# Antibody variants against an archaeal ATP-cone domain-containing protein

The antibody Fv described here covers a largely helical surface of an ATP-cone domain-containing protein from Archaea. This surface is rich in arginine and lysine, whose long side chains offer both a positive tip and a hydrocarbon stem to lie against. It also holds two neighboring phenylalanines and several small residues.

Target sequence: MTQVIKRGGKRRQAFSPSKIRDAIRKTAKEAGFSPSKVEETVKEVGNGVIDFFGKKKVVKSVDIRRSVLGRLGRKAKVLASKWKSFERKKSGRF

Starting Fv: VH: QVQLVQSGAEVKKPGASVKVSCKGSGYIFTYNFIHWVRQAPGQRLEWIGEILPGDLFTRYNQKFKGRVTLTVDISASTAYMELSSLRSEDTAVYYCARGQYWGGELDIWGQGTLVTVSS VL: DVVMTQSPLSLPVTPGEPASISCRSSQSLLYSGGNDSLNWYLQKPGQSPQLLIYGASNRASGVPDRFSGSGSGTDFTLKISRVEAEDVGVYYCMQNLQAPLTFGQGTKVEIK

Predicted structure:
């Protein structure tokens, strides 16, 4: 089971595909995508990230977030913009 | 500080393959895309593709019709571009470049690798 | 593919005089929540390209303030307020809105 190293390197959590998908879904909804485009985005971006990192023993959360951001930006720049805006509003979480 | 250093010039025959290396230093290799761009003599710059070393995500210019493969060796901080089924029109200088942002602003370039395809 | 068209293609200049290069894209490079996806590069003789301007108007690190970018949508301009001898080379615009990334034909700036 893949473990995720959180900020500071002191904590580990189980890798959670559902958390990744939910964050992508929220981002696509905020970008104004139709319901079908939201789910297409979740599948396309989410599956790529989940497949790559889910095969590893240990990963850093920052690497997952950079992977999601990079793939979102290649799908549409508005997705990357919304993702970055969402991350900046979270305090103490990273 | 931040550098991309490429492998040396190559001469190839039509139908062969070439593999160009690009070693990054002075930054965290897994945090930025590496792009590949070529320039044939007297021609404009042409984008080949990109790879994100942190998860191996790749995109290719369809013009190359599956002839190009981008790979990385993270432990060596090195990206590779392999171009197969070489043609004379593939004669060009091949550049690697680092994307400054997740939007493809190419802020650091390698010195270029001349690939000459001749019979 | 997004077609990038530059003018002029050749620009002989006298040192100390201004220079202006135009770039036009076949579609708008603006996207919601960001700057126009337009970048400028200089390729000096015998060198690899170097980034001058990103996001249409932002100077890259280390680029002198005599270089400025402007424009929006489909029409963009690079200006050099006073050309210096080291500014000779080929200037390219490039769009990074969508793949494939595409460059203009280049504008060769040379001392006359």
């Amino acid at each position: 089971m893949t473990q995720v190293i959180k900020r500071g390197g002191k904590r580990r959590q189980a890798f959670s595909p559902s958390k990744i998908r939910d964050a992508i879904r929220k981002t696509a909804k905020e970008a104004g995508f139709s319901p079908s485009k939201v789910e297409e985005t979740v599948k396309e971006v989410g599956n790529g990230v989940i497949d790559f990192f889910g095969k590893k023993k240990v990963v850093k959360s920052v690497d997952i977030r950079r992977s999601v951001l990079g793939r979102l930006g290649r799908k549409a720049k508005v997705l990357a913009s919304k993702w970055k805006s969402f991350e900046r509003k979270k305090s103490g979480r990273f | 500080q931040v550098q991309l250093v490429q492998s040396g010039a190559e001469v190839k025959k039509p139908g062969a393959s070439v593999k160009v290396s690009c070693k990054g230093s002075g930054y965290i290799f897994t945090y930025n895309f590496i792009h590949w761009v070529r320039q044939a003599p007297g021609q404009r710059l042409e984008w080949i593709g990109e790879i994100l070393p942190g998860d191996l995500f790749t995109r290719y210019n369809q013009k190359f019709k599956g002839r190009v493969t981008l790979t990385v060796d993270i432990s060596a901080s090195t990206a590779y571009m392999e171009l197969s089924s070489l043609r004379s029109e593939d004669t060009a200088v091949y550049y690697c470049a680092r994307g400054q942002y997740w939007g493809g602003e190419l802020d650091i370039w390698g010195q270029g690798t001349l690939v000459t395809v001749s019979s | 593919d997004v077609v990038m068209t530059q003018s002029p293609l050749s620009l002989p200049v006298t040192p100390g005089e201004p220079a202006s290069i135009s770039c036009r894209s076949s579609q708008s490079l603006l996207y919601s929540g960001g700057n126009d996806s337009l970048n400028w590069y200089l390729q000096k003789p015998g060198q690899s390209p170097q980034l001058l301007i990103y996001g249409a108007s932002n100077r890259a690190s280390g680029v002198p303030d005599r270089f400025s970018g402007s424009g929006s949508g489909t029409d963009f301009t690079l200006k050099i307020s006073r050309v210096e001898a080291e500014d000779v080379g080929v200037y390219y615009c490039m769009q990074n809105l969508q793949a494939p990334l595409t460059f203009g034909q280049g504008t060769k700036v040379e001392i006359k």

Residues are numbered sequentially along each chain, not by an antibody numbering scheme. All structures and outcomes here are computed, so each verdict comes from a prediction rather than a laboratory measurement.

In the starting model, heavy-chain Asp55 lies against target Phe52, Phe53 and Ser67 and pairs with target Arg71. Heavy-chain Phe33, Glu50, Phe57, Arg59 and Trp102 gather around target Arg74, while heavy-chain Tyr31 touches target Arg66. The light-chain CDR-L1 loop reaches target Lys77 and Ser81. Each step makes a mutation in the running best, initially the starting Fv, and is judged against it.

Step 1. Heavy-chain D55L is predicted to bind more weakly and is dropped. In CDR-H2, Asp55 rests against target Phe52, Phe53 and Ser67, hydrogen-bonds to that serine and forms a salt bridge with target Arg71. The leucine variant cannot be placed reliably, so its contacts are unknown. Leucine might suit the aromatic neighbors, but it cannot make either polar interaction, which probably explains the loss.

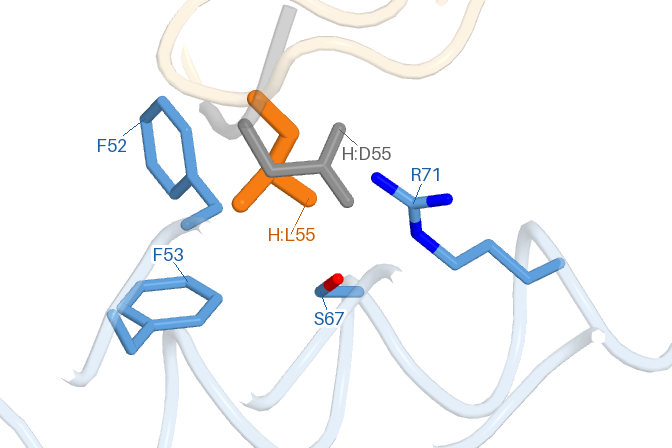
Heavy-chain D55L is laid onto the earlier pose beside target Phe52, Phe53, Ser67 and Arg71, with the old side chain gray, the new one orange and target residues blue. The close-ups each come from a single predicted structure, whose polar contacts are dashed; some don't hold up in repeat predictions, and the text doesn't count them.

Step 2. With heavy-chain E50D, the Fv is expected to be a weaker binder, so glutamate stays. Glu50, in CDR-H2, touches target Arg74 and makes a salt bridge with it. Aspartate keeps the charge but is one methylene shorter. No dependable pose emerges for the variant, though a reasonable inference is that the carboxylate needs the longer reach.

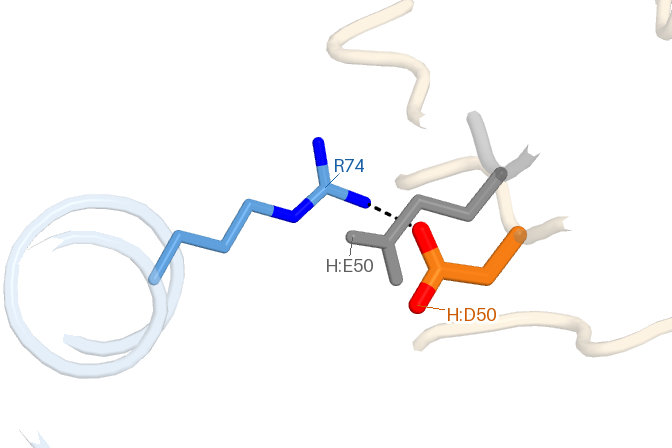
Heavy-chain E50D is shown with target Arg74.

Step 3. Heavy-chain D55F also gives a variant predicted to bind more weakly, and it is set aside. An aromatic ring could in principle join target Phe52 and Phe53, but the modelled arrangement is too uncertain to show this. As with leucine, the side chain can no longer bond to target Ser67 or Arg71, and added hydrophobic surface apparently does not compensate.

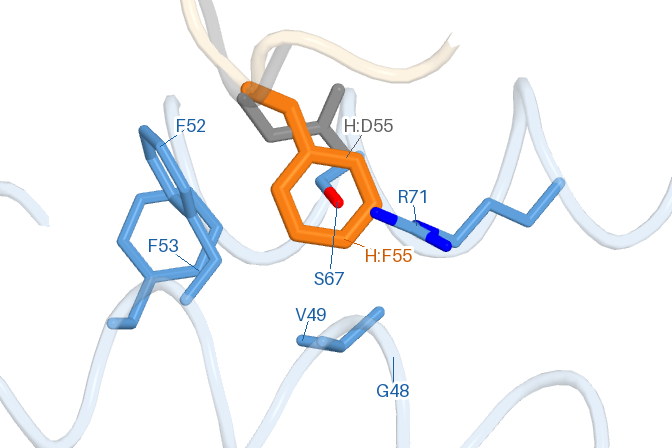
Heavy-chain D55F is overlaid on the earlier pose, near target Phe52, Phe53, Ser67 and Arg71.

Step 4. A weaker binder is expected from heavy-chain F57K, leaving the starting Fv as the running best. The ring of Phe57, in CDR-H2, lies against target Arg71 and Arg74. Lysine replaces that flat surface with a flexible, positively charged chain. Its position is unresolved, but repulsion from the two arginines is a plausible cause.

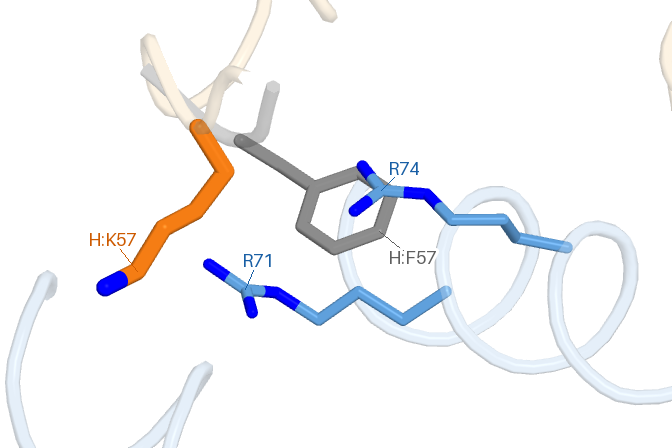
Heavy-chain F57K appears with target Arg71 and Arg74.

Step 5. Heavy-chain G54V is predicted to bind far more tightly and becomes the running best. Gly54, in CDR-H2, only grazes target Phe52 and Phe53. Valine instead nestles against target Asp63, Arg66 and Ser67, and heavy-chain Tyr31 gains contact with target Val62. The compact, branched side chain seems to fill unused space along the helix. It may also stiffen the loop, since valine allows fewer backbone conformations than glycine.

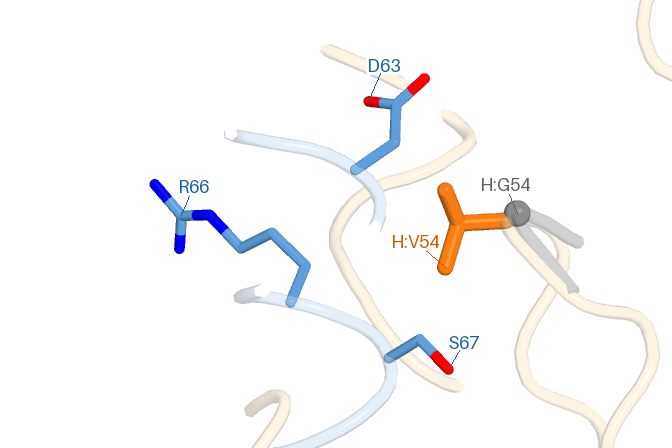
Heavy-chain G54V is drawn with target Asp63, Arg66 and Ser67.

Step 6. Light-chain G33D leaves predicted binding about the same and is not kept. In the running best, this CDR-L1 glycine just brushes target Ser81, and aspartate finds no consistent partner. Light-chain Tyr31 gains contact with target Ala76, but heavy-chain Trp102 loses target Leu69 and light-chain Asn96 loses its hydrogen bond to target Lys77. An unpaired negative charge appears to offer little, even near a basic surface.

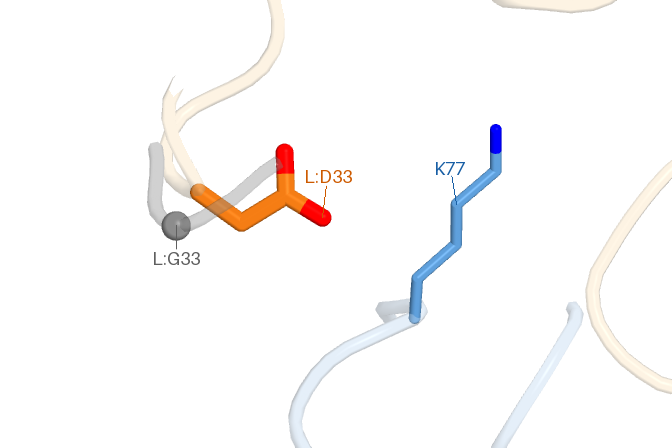
Light-chain G33D is shown with target Lys77, with the old binder laid onto the new pose.

Step 7. Heavy-chain D55L, now made alongside Val54, is expected to be a far weaker binder and is discarded. In the running best, Asp55 still bonds to target Ser67 and Arg71, whereas the leucine variant has no trustworthy placement. The neighboring valine evidently does not make the aspartate dispensable.

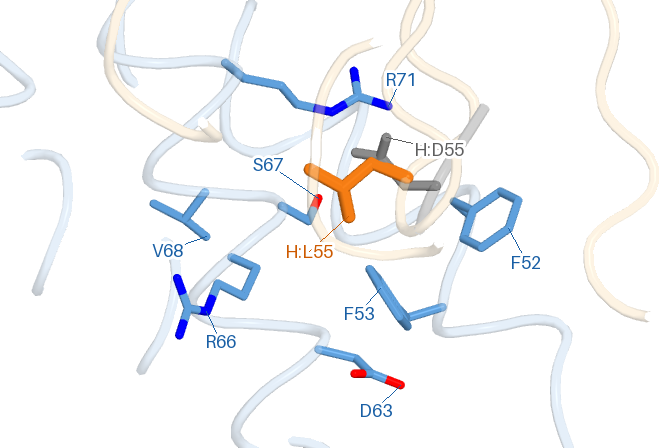
Heavy-chain D55L is superimposed on the earlier pose, among target residues including Phe52, Phe53, Ser67 and Arg71.

Step 8. The heavy-chain D55S variant is predicted to bind far more weakly, so Asp55 remains. Serine is small and can form hydrogen bonds, but it cannot replace the salt bridge to target Arg71. Its contacts cannot be read with confidence. Still, the result suggests that excess bulk or hydrophobicity alone does not explain the losses at this position.

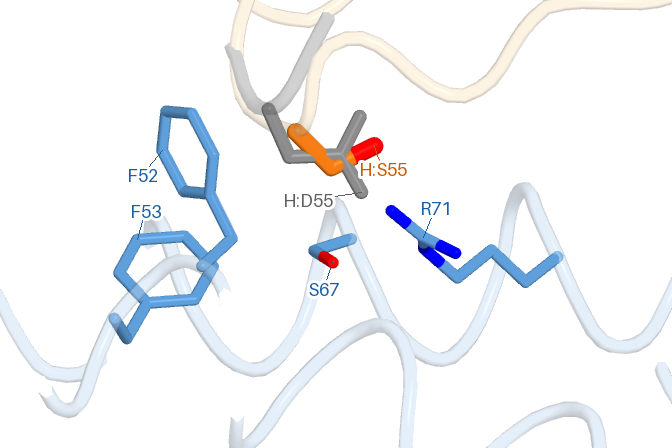
Heavy-chain D55S is laid onto the earlier pose with target Phe52, Phe53, Ser67 and Arg71.

Step 9. With light-chain S32R, the Fv is predicted to bind about as tightly as before, and the running best stands. Ser32, in CDR-L1, makes only glancing contact with target Val78. Arginine reaches a different stretch of the target, hydrogen-bonding to the backbone of Ala31 and touching Gly32. These new contacts do not explain the unchanged outcome.

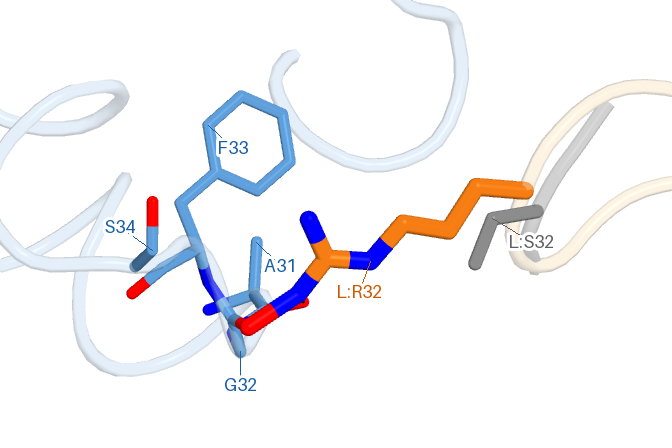
Light-chain S32R appears with target Ala31, Gly32, Phe33 and Ser34, with the old binder overlaid on the new pose.

Step 10. Light-chain N96D is expected to be a stronger binder and is carried forward with heavy-chain G54V. Asn96, in CDR-L3, hydrogen-bonds to target Lys77, and aspartate turns that contact into a salt bridge with almost no change of shape. Unlike the charge added in step 6, this one has a partner already in place, which probably accounts for the gain.

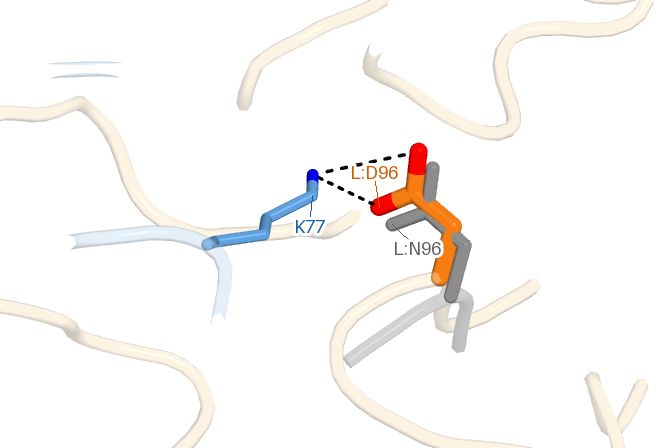
Light-chain N96D is shown with target Lys77.

Step 11. Heavy-chain D55Y is predicted to bind far more weakly and is rejected. Tyrosine offers a ring and a hydroxyl to a site that is both aromatic and polar, yet the variant yields no reliable pose. Like the other replacements, it lacks the carboxylate that engages target Ser67 and Arg71, the likeliest shared cause.

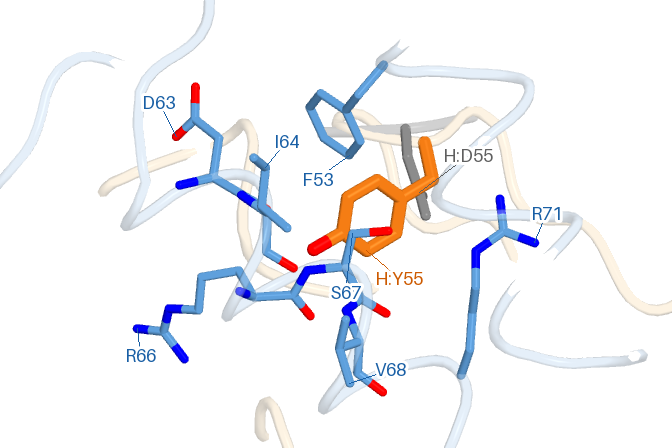
Heavy-chain D55Y is overlaid on the earlier pose, with target residues including Phe53, Ser67 and Arg71.

Step 12. A binder of similar strength is expected from heavy-chain F33Y, which is not adopted. Phe33, in CDR-H1, lies against target Gly70 and Arg74. Tyrosine keeps the Gly70 contact and hydrogen-bonds to its backbone, and heavy-chain Leu52 now touches the same glycine. However, the ring no longer rests on target Arg74, so the gains and the loss may cancel.

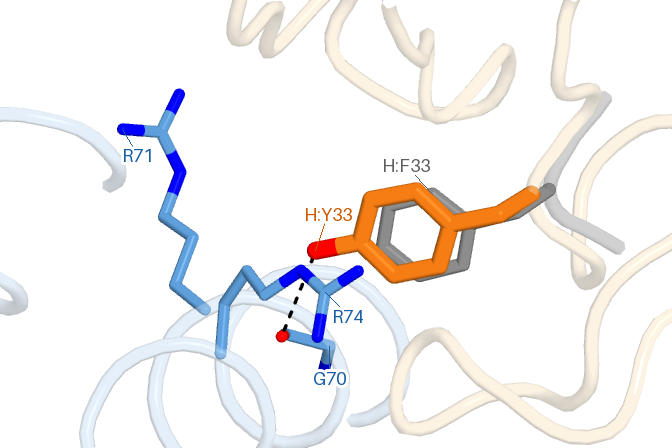
Heavy-chain F33Y is drawn with target Gly70, Arg71 and Arg74.

Step 13. Heavy-chain D55L, this time in the design that also carries light-chain N96D, is again expected to be a far weaker binder and is dropped. Leucine gives up the bonds to target Ser67 and Arg71, and its placement remains uncertain. A salt bridge gained elsewhere in the interface does not seem to cover their loss.

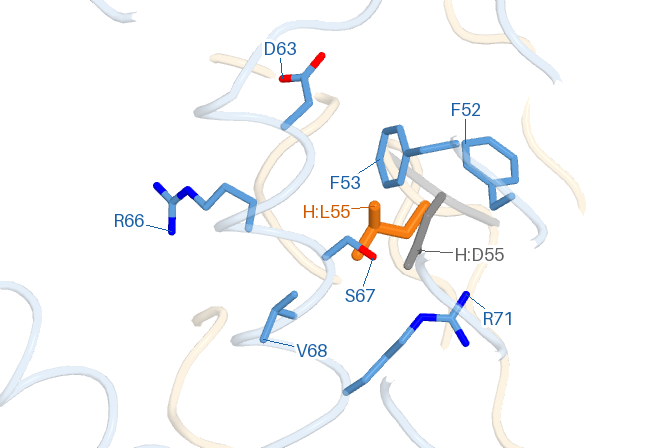
Heavy-chain D55L is set onto the earlier pose beside target Phe52, Phe53, Ser67, Arg71 and their neighbors.

Step 14. Predicted binding is essentially unchanged by heavy-chain F57D, so phenylalanine is retained. Aspartate still touches target Arg71 and Arg74, adding salt bridges to both and a backbone hydrogen bond with Arg74. These may only repay the loss of the ring and the cost of stripping water from a charge. Together with step 4, this suggests that the arginines accept an aromatic or acidic partner but disfavor a basic one.

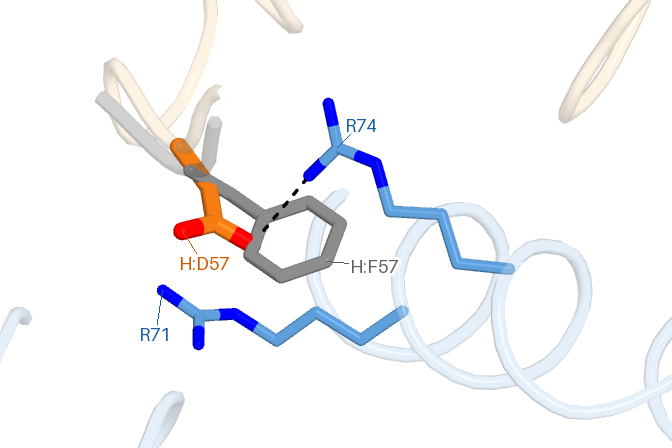
Heavy-chain F57D is shown with target Arg71 and Arg74.

Step 15. Heavy-chain Y101M is predicted to bind more tightly and joins the running best. Tyr101, in CDR-H3, contacts target Leu69 and Lys84, whereas methionine settles against target Gly73 and Ala80. Such small residues leave room close to the target backbone, where a flexible, nonpolar side chain may fit better than a rigid ring.

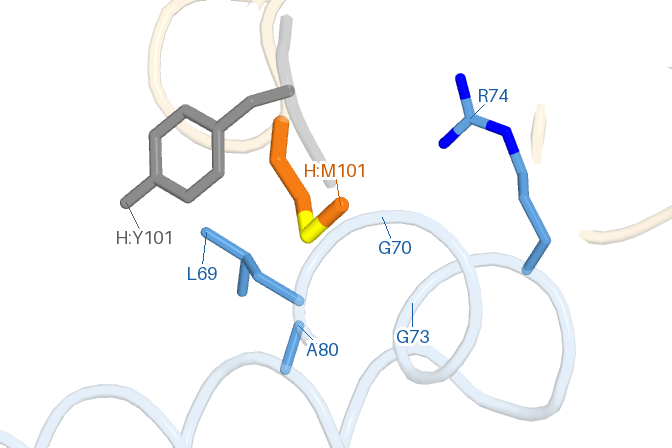
Heavy-chain Y101M appears with target Leu69, Gly70, Gly73, Arg74 and Ala80, with the old binder laid onto the new pose.

The best design overall combines heavy-chain G54V+Y101M with light-chain N96D. It is predicted to bind far more tightly than the starting Fv, and its interface is modelled with confidence.

Final Fv: VH: QVQLVQSGAEVKKPGASVKVSCKGSGYIFTYNFIHWVRQAPGQRLEWIGEILPVDLFTRYNQKFKGRVTLTVDISASTAYMELSSLRSEDTAVYYCARGQMWGGELDIWGQGTLVTVSS VL: DVVMTQSPLSLPVTPGEPASISCRSSQSLLYSGGNDSLNWYLQKPGQSPQLLIYGASNRASGVPDRFSGSGSGTDFTLKISRVEAEDVGVYYCMQDLQAPLTFGQGTKVEIK

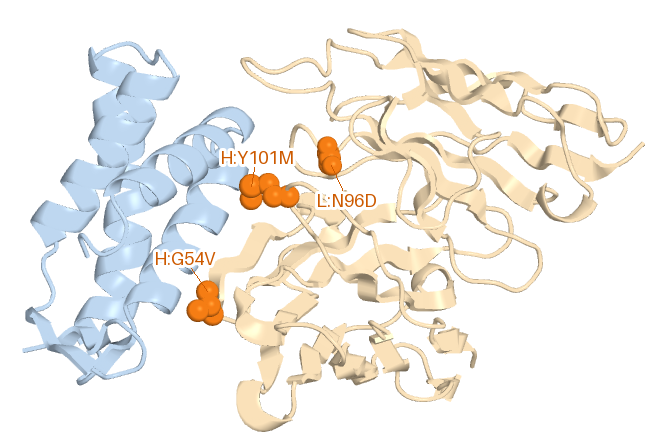
The whole final complex is shown with the target pale blue, the binder pale orange and the side chains that differ from the start as orange spheres.

Against this target, the predictions favor acidic side chains placed precisely opposite basic ones. Heavy-chain Asp55 engages target Ser67 and Arg71, heavy-chain Glu50 pairs with target Arg74, and light-chain Asp96 pairs with target Lys77. Heavy-chain Glu105 also bridges to target Arg74 in the final model, although no mutation tests its contribution.

Around these charges, the predictions favor snug nonpolar contacts: valine at heavy-chain 54 against target Asp63 and Ser67, and methionine at heavy-chain 101 against target Gly73 and Ala80. There is some freedom at heavy-chain 57, which takes phenylalanine or aspartate, and at heavy-chain 33, which takes phenylalanine or tyrosine. The charges tried at light-chain 32 and 33 bring no computed benefit. The changes to avoid, as modelled, are replacing heavy-chain Asp55, shortening heavy-chain Glu50 and putting a positive charge at heavy-chain 57.